Antibody Fv variants against a lipoyl-binding domain-containing protein

Target, a lipoyl-binding domain-containing protein: MAEEVHAEIVASVLEVLVKKGDAIAAGDTIVLLESMKMEIPVLAEVAGTIGDVSVSVGDVIQAGDLIAVIDD

Starting Fv, numbered sequentially along each chain: VH: EVQLVESGAEVKKPGSSVKVSCKASGDTPRIYVDSWVRQAPGQGLEWMGGIFPYLGITNYAQKFQGRVTITADESTSTAYMELSSLRSEDTAVYYCARSDLANISPDSLTRGLDVWGQGTTVTVSS VL: QSALTQPASVSGSLGQSVTISCTGSSSDIGDLEHLSWYQQHPGKAPNLMIYDTIRASGVSNRFSGSKSGNTASLTISGLQAEDEADYYCSSHESLTNLVFGGGTKLTVL

Predicted starting complex, target first:
């Protein structure tokens, strides 16, 4: 079952720490976001393999936007 | 939508402490920032401090450092502000306010205080 | 950022436009990057009107925000009686660090 990782806030993408095919564990950081000079990590909630990454450094994202997909 | 409801008015003696609660209800996001703002009679708004529970960060205005403690209990959706060593000049209305980070325009990275409690009047008198 | 300076009062007649200024530190042009405006009627909690230069939900297009140099401005066009209130600017240094201006009382004549 694939897990979709969605943005929960409006922010800019500071770093993308994963790529398609990466193994990921629960608690690993997928991206770093920035909001008002604070870095906000987006963590994987499940283990799996990164199936897609939908954001790039410099993107401004909205709550609800897809960030990544984790395949199990 | 989110609503913030504060605890009732308080009358306190100098030297005591007050603890004001702020309970959130409605469709609350996982990621938010709460601020505490006070307003003495006839005066302007004064920021006291804020809390970002997601990262466990609390900041206080320098004027209140050492006298104010801001906490959050996410299991009850309630924030708290405690002000100690009260003096008569602490007589004010105390507001909690929230930046609801998911509900702000995507054209801005700025976060205003878009939800406010009704205010809690604290009177410090001997 | 240490202080935001607003005029103590401004006034205008019904149907006119007024501008309320908010000036940051003269040495730091970035003081106003994360600036918001609030309206407060007597006895009521403040309401967010503008964040950055964007109107908050439900706020009339008679309200607009702008910035030039180290000064932000709130402009209210077509003044109405209910616009009589106190107005505050505020600036965020970070998500958890904020300062308010001293406030401006708007009188509608």

All structures and binding effects described here were predicted by computation, and none was measured.

1. The first candidate combined heavy-chain I31N with light-chain E93Q. In the starting design, Ile31 lay against target Glu8 and Ile9, while Glu93 only grazed target Met36 and Lys37. The pair came out far behind the start in the prediction. The complex could not be modelled reliably, so the new contacts were unknown. Putting a polar amide in place of a hydrophobic contact was a plausible cost, although neither substitution was tested alone.

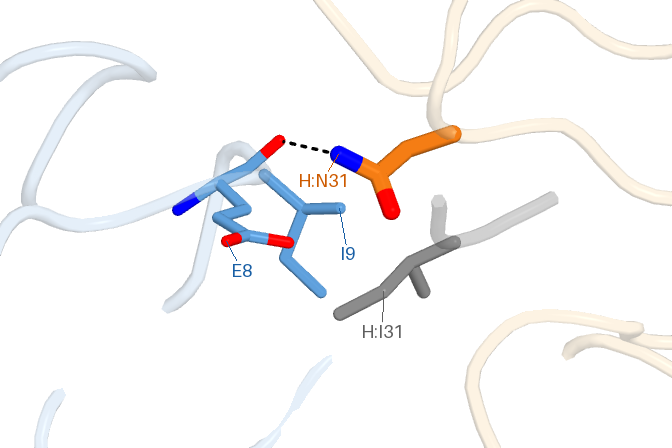
Heavy-chain I31N beside target Glu8 and Ile9, with the old side chain in gray, the new one in orange and target residues in blue. Here and below, any dashes link polar atoms that lie close in one sampled model; some don't hold up in repeat predictions, and the text doesn't count them.

2. Heavy-chain L101V and T110M both altered CDR-H3, where Leu101 rested on target Ile9 and Thr110 on target Met36. Predicted affinity decreased sharply, and the starting design remained the current lead. No dependable binding geometry emerged. Valine may have been too short to reach Ile9, or methionine too long for the space beside Met36.

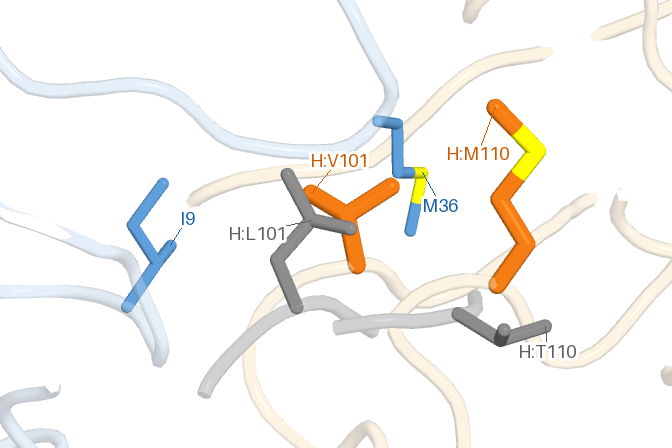
Heavy-chain L101V and T110M with target Ile9 and Met36.

3. Heavy-chain R30Q was paired with heavy-chain L101I. Arg30 formed salt bridges with target Glu8 and Glu45, and Leu101 contacted target Ile9. The combination was computed to be strongly unfavorable, and its placement on the target was uncertain. Glutamine carries no charge and cannot preserve salt bridges, which probably accounted for part of the loss.

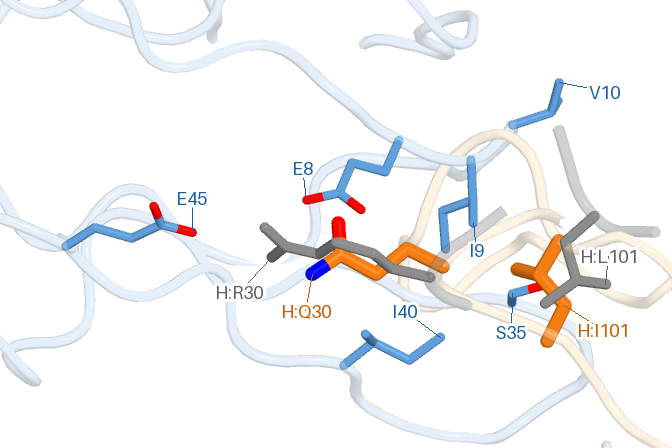
Heavy-chain R30Q and L101I, overlaid on the earlier design's pose, with target residues including Glu8, Ile9 and Glu45.

4. The single substitution A102S added a hydroxyl to heavy-chain Ala102, which sat in light contact with target Glu8, Ile9 and Ala63. It was predicted to weaken binding. There was no trustworthy model of the serine's contacts, but a hydroxyl that gives up water without finding a hydrogen-bond partner can be costly even at a marginal contact.

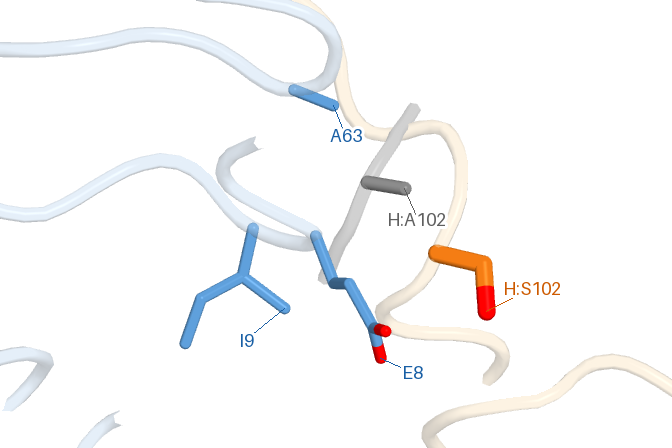
Heavy-chain A102S near target Glu8, Ile9 and Ala63.

5. Heavy-chain P106E replaced the CDR-H3 proline that leaned on target Gln62. The predicted effect was negative, and the glutamate could not be located with confidence. Because proline restricts the backbone, its removal may have loosened the loop. The added negative charge may also have been a poor match for this acidic target.

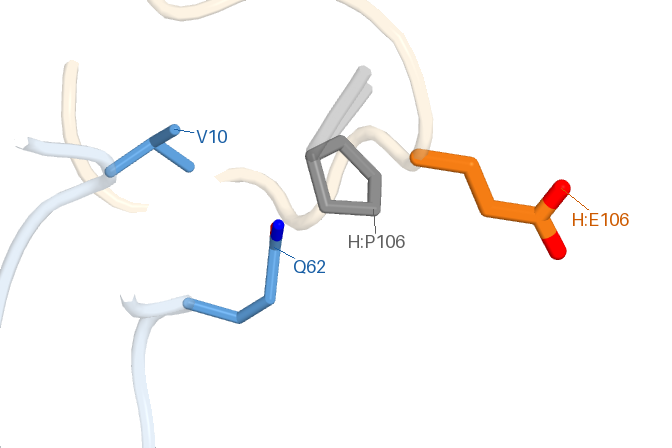
Heavy-chain P106E with target Val10 and Gln62.

6. Heavy-chain L101I was next tested alone, changing the leucine that met target Ile9. It came out behind the current lead in the prediction, without a well-defined complex. Isoleucine matches leucine in size but branches closer to the backbone, so the position appeared sensitive to shape. The loss was smaller than in candidate 3, suggesting that heavy-chain R30Q had carried a cost of its own.

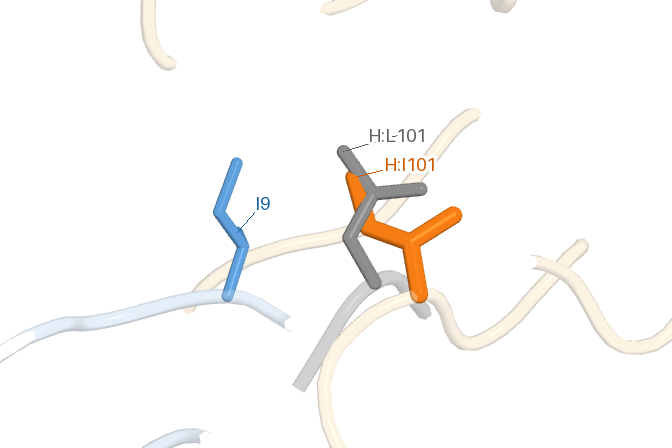
Heavy-chain L101I next to target Ile9.

7. This candidate carried heavy-chain L109Y and G112R together with light-chain S94R. Leu109 covered target Val10 and Ala11, Gly112 had no persistent target contact, and Ser94 brushed target Met36. The three were predicted to weaken binding greatly. With no reliable structure, the cause stayed open. Every replacement added bulk, so crowding at the interface or within the antibody's own loops was one possibility.

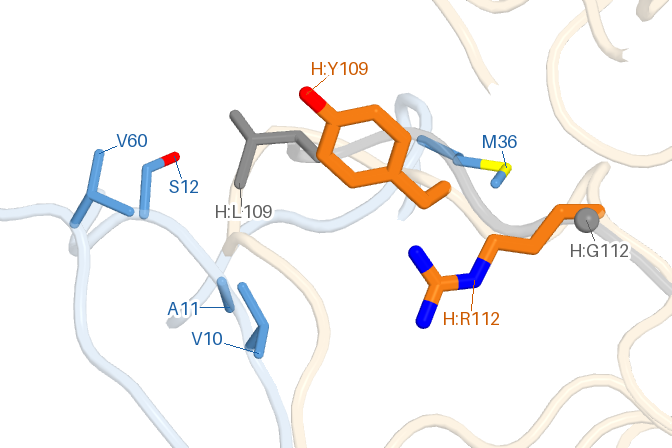
Heavy-chain L109Y and G112R, superimposed on the earlier design's pose, with target Val10, Ala11, Ser12, Met36 and Val60.

8. Heavy-chain Y54F and S108A each removed a hydroxyl. Tyr54 lay on target Ile40 and hydrogen-bonded to the backbone of target Pro41, whereas Ser108 only skimmed target Val10. Predicted affinity decreased, and the binding arrangement was unresolved. Phenylalanine keeps the ring but cannot make that hydrogen bond, which was the likelier explanation, though a contribution from S108A could not be excluded.

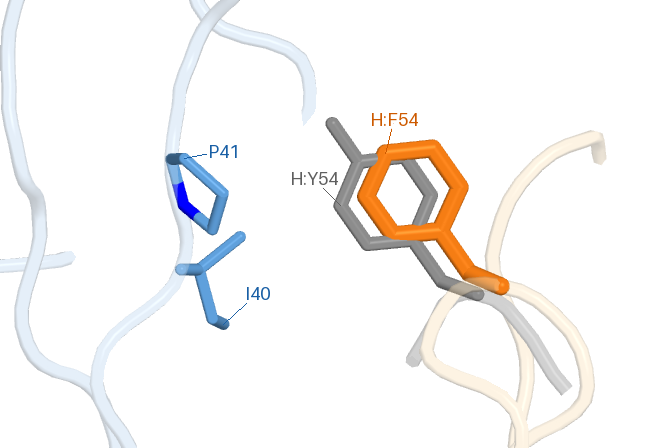
Heavy-chain Y54F with target Ile40 and Pro41.

9. Light-chain H34F changed a CDR-L1 histidine that made only glancing contact with target Met36. Predicted affinity increased greatly, and this candidate became the current lead. Phe34 packed against both Met36 and Lys37 of the target. Elsewhere, heavy-chain Leu55 gained contact with target Ile40, while target Ser35 lost its hydrogen bond to heavy-chain Arg111 and its contact with light-chain Leu95. A larger, nonpolar ring probably suited the methionine and the aliphatic part of the lysine better than the polar imidazole had.

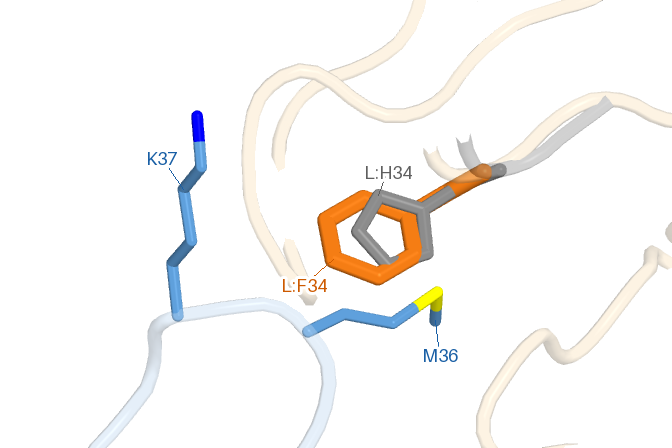
Light-chain H34F beside target Met36 and Lys37.

10. On that background, heavy-chain N103M and R111A were introduced together. Asn103 made no lasting contact with the target, and Arg111 lay across target Val10 and Met36. The pair was computed to be favorable and was carried forward. Met103 also had no stable contact, and Ala111 retained only Met36. Heavy-chain Leu109 now reached target Val60, while heavy-chain Leu55 lost target Ile40. Removing a long, charged side chain from a hydrophobic patch may have let CDR-H3 settle better, although this candidate did not separate the two substitutions.

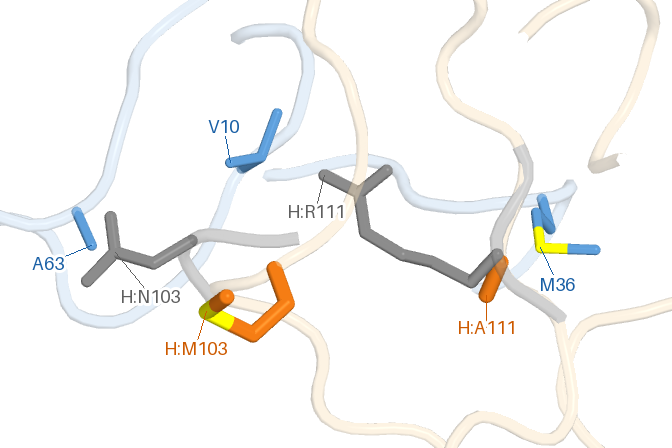
Heavy-chain R111A and N103M with target Val10, Met36 and Ala63.

11. Light-chain E93R and S94R placed adjacent arginines in CDR-L3, where Glu93 had been in slight contact with target Lys37 and Ser94 with target Met36. The predicted effect was strongly negative. The arginines made the same faint contacts, and heavy-chain Leu55 lost its packing against target Met38. These small shifts hardly explained so large a drop. Repulsion between the added positive charges and Lys37 was a possible cause.

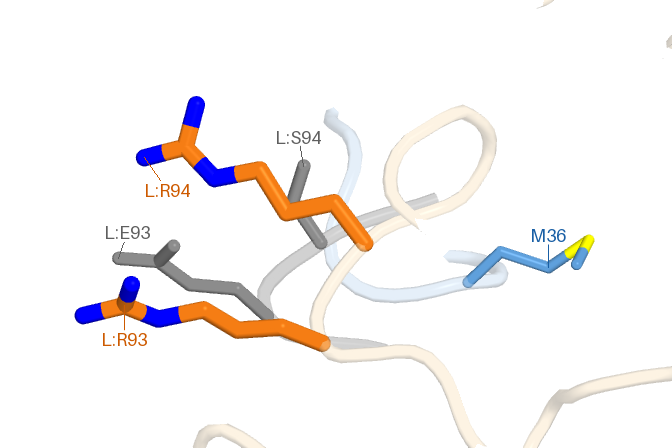
Light-chain E93R and S94R near target Met36.

12. Light-chain E93I and S94N put uncharged residues at the same positions, on the fringe of target Lys37 and Met36. Predicted affinity was essentially unchanged, so the current lead was kept. Ile93 still grazed Lys37, Asn94 grazed both target residues, and heavy-chain Leu55 regained target Ile40. The acidic side chain at light-chain position 93 thus seemed dispensable, which pointed to the arginines as the problem in candidate 11.

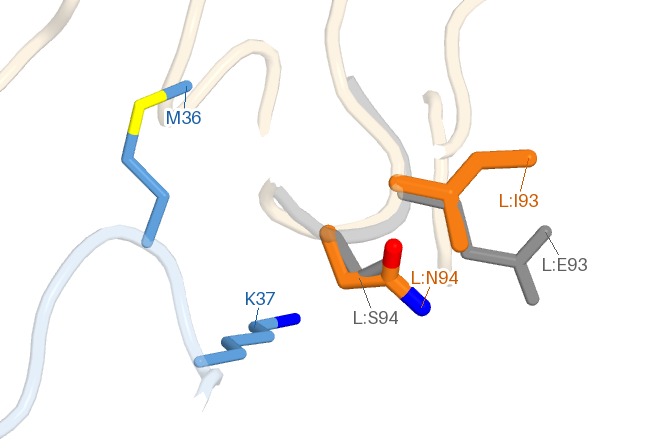
Light-chain E93I and S94N with target Met36 and Lys37.

13. Heavy-chain F52E and Y54V replaced two aromatic residues in CDR-H2. Phe52 sat against target Met38 and Ile40, and Tyr54 engaged Ile40 and the backbone of target Pro41. In the prediction this candidate came out far behind the current lead, and it gave no convincing bound structure. A carboxylate facing hydrophobic side chains, the loss of the tyrosine's ring and hydrogen bond, or both could have been responsible.

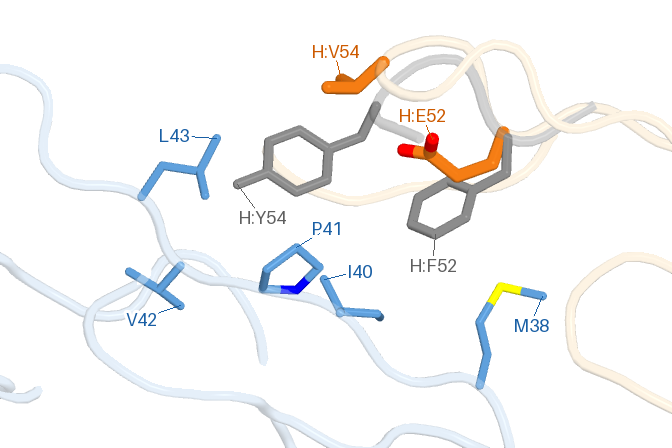
Heavy-chain F52E and Y54V, laid over the earlier design's pose, with target residues including Met38, Ile40 and Pro41.

14. Heavy-chain F52V and I57T were combined with heavy-chain M103N, which restored the original asparagine. Phe52 contacted target Met38 and Ile40, Ile57 contacted Met38, and Met103 had no steady partner. The set was predicted to strengthen binding and became the current lead. Val52 and Asn103 made no consistent target contact, while Thr57 stayed on Met38. Heavy-chain Ile31 and Leu55 picked up Ile40, heavy-chain Leu109 gained target Val10, and heavy-chain Ala111 lost target Met36. Smaller CDR-H2 side chains may have allowed their neighbors to close around Ile40, but no single substitution could be credited.

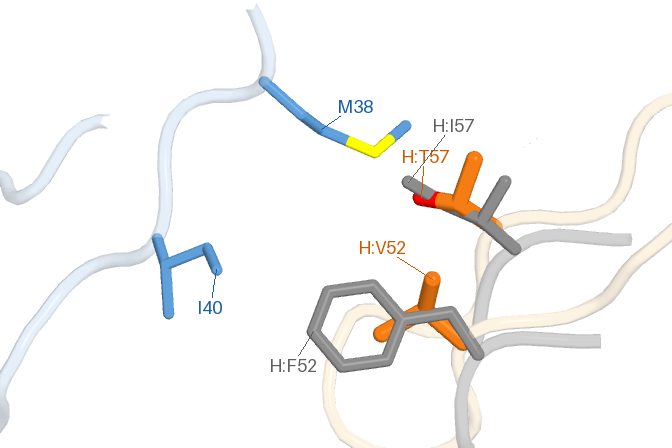
Heavy-chain F52V and I57T with target Met38 and Ile40.

15. Heavy-chain T110Y and light-chain F34Y brought two tyrosines near target Met36. Thr110 by then touched that methionine only lightly, whereas Phe34 rested on both it and target Lys37. The pair was computed to be unfavorable. Tyr110 packed against Met36 and Tyr34 kept the phenylalanine's contacts, but heavy-chain Ile31 lost target Glu8 and heavy-chain Leu55 lost target Pro41. Extra bulk around Met36 may have shifted the antibody away from those residues, or the hydroxyls may have fitted the nonpolar surroundings poorly.

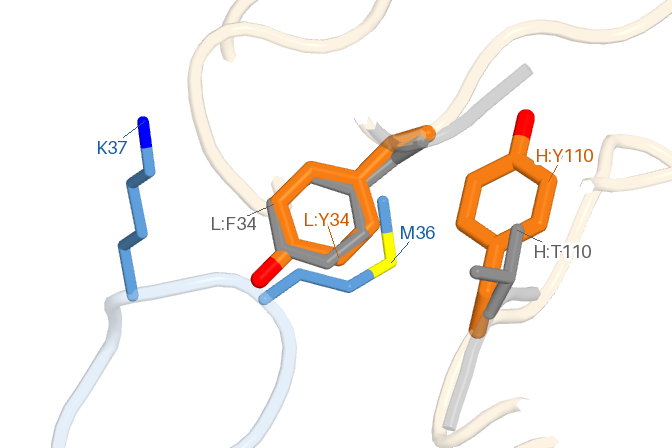
Heavy-chain T110Y and light-chain F34Y beside target Met36 and Lys37.

16. Heavy-chain L101I was combined with light-chain L95F. In the current lead, Leu101 lay on target Ile9 and formed a backbone-to-backbone hydrogen bond with target Val10. Leu95 made the same kind of bond with target Met36 and packed against both Met36 and Met38. Predicted affinity decreased steeply. Ile101 kept Ile9 and Phe95 kept only Met38, and both hydrogen bonds disappeared. Heavy-chain Ile31, Leu55 and Pro106 also lost target Glu8, Pro41 and Gln62, respectively. The altered side-chain shapes probably held the loops out of register with the target backbone.

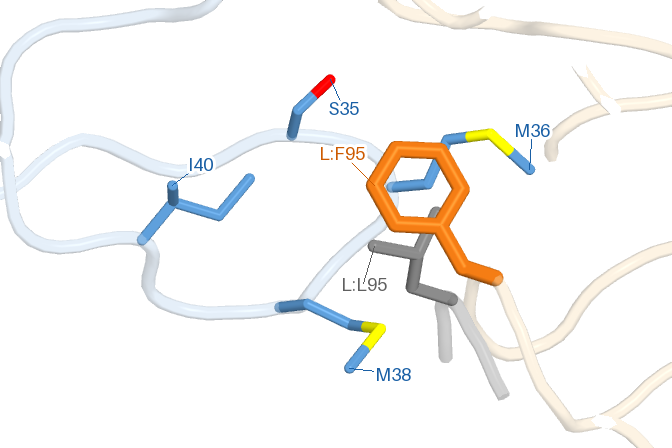
Light-chain L95F with target Ser35, Met36, Met38 and Ile40.

The best design overall was candidate 14, which came out far ahead of the start in the prediction. It retained light-chain H34F and heavy-chain F52V, I57T and R111A.

Final sequence: VH: EVQLVESGAEVKKPGSSVKVSCKASGDTPRIYVDSWVRQAPGQGLEWMGGIVPYLGTTNYAQKFQGRVTITADESTSTAYMELSSLRSEDTAVYYCARSDLANISPDSLTAGLDVWGQGTTVTVSS VL: QSALTQPASVSGSLGQSVTISCTGSSSDIGDLEFLSWYQQHPGKAPNLMIYDTIRASGVSNRFSGSKSGNTASLTISGLQAEDEADYYCSSHESLTNLVFGGGTKLTVL

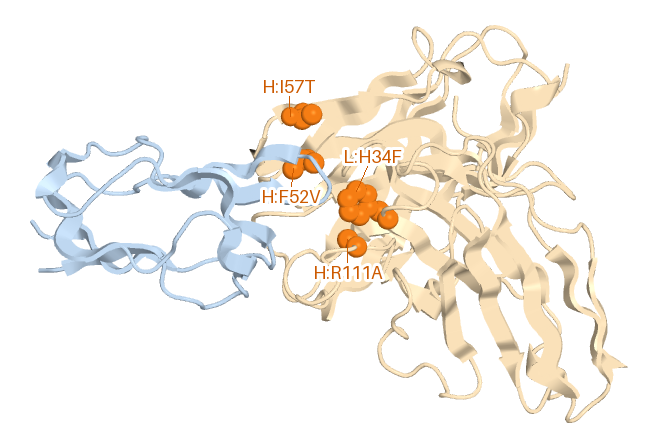
The whole final complex, with the target in pale blue, the binder in pale orange and side chains that differ from the start as orange spheres.

The predictions favored closely fitted hydrophobic contacts along two stretches of the target, Ile9 to Ala11 and Met36 to Pro41. On the first, they favored heavy-chain Ile31, Leu101 and Leu109, supported by a small Ala102 and by Pro106 against target Gln62. On the second, the clearest preference was for a nonpolar ring at light-chain position 34, over target Met36 and Lys37. Light-chain His92 and Leu95 also met Met36, while heavy-chain Tyr54 and Leu55 covered target Ile40 and Pro41. Smaller, uncharged residues at heavy-chain positions 52, 57 and 111 were favored in the combinations tested.

The favored polar contacts were hydrogen bonds to the target backbone, made by heavy-chain Tyr54 and by the backbones of heavy-chain Leu101 and light-chain Leu95. Salt bridges in the final model joined heavy-chain Arg30 to target Glu8 and Glu45, and light-chain Glu33 to target Lys37. The predictions disfavored isoleucine at heavy-chain position 101, serine at 102 and glutamate at 106. On the less direct evidence of combined substitutions, they also argued against removing heavy-chain Arg30 or Tyr54, placing arginines at light-chain positions 93 and 94, and crowding further aromatic bulk around target Met36.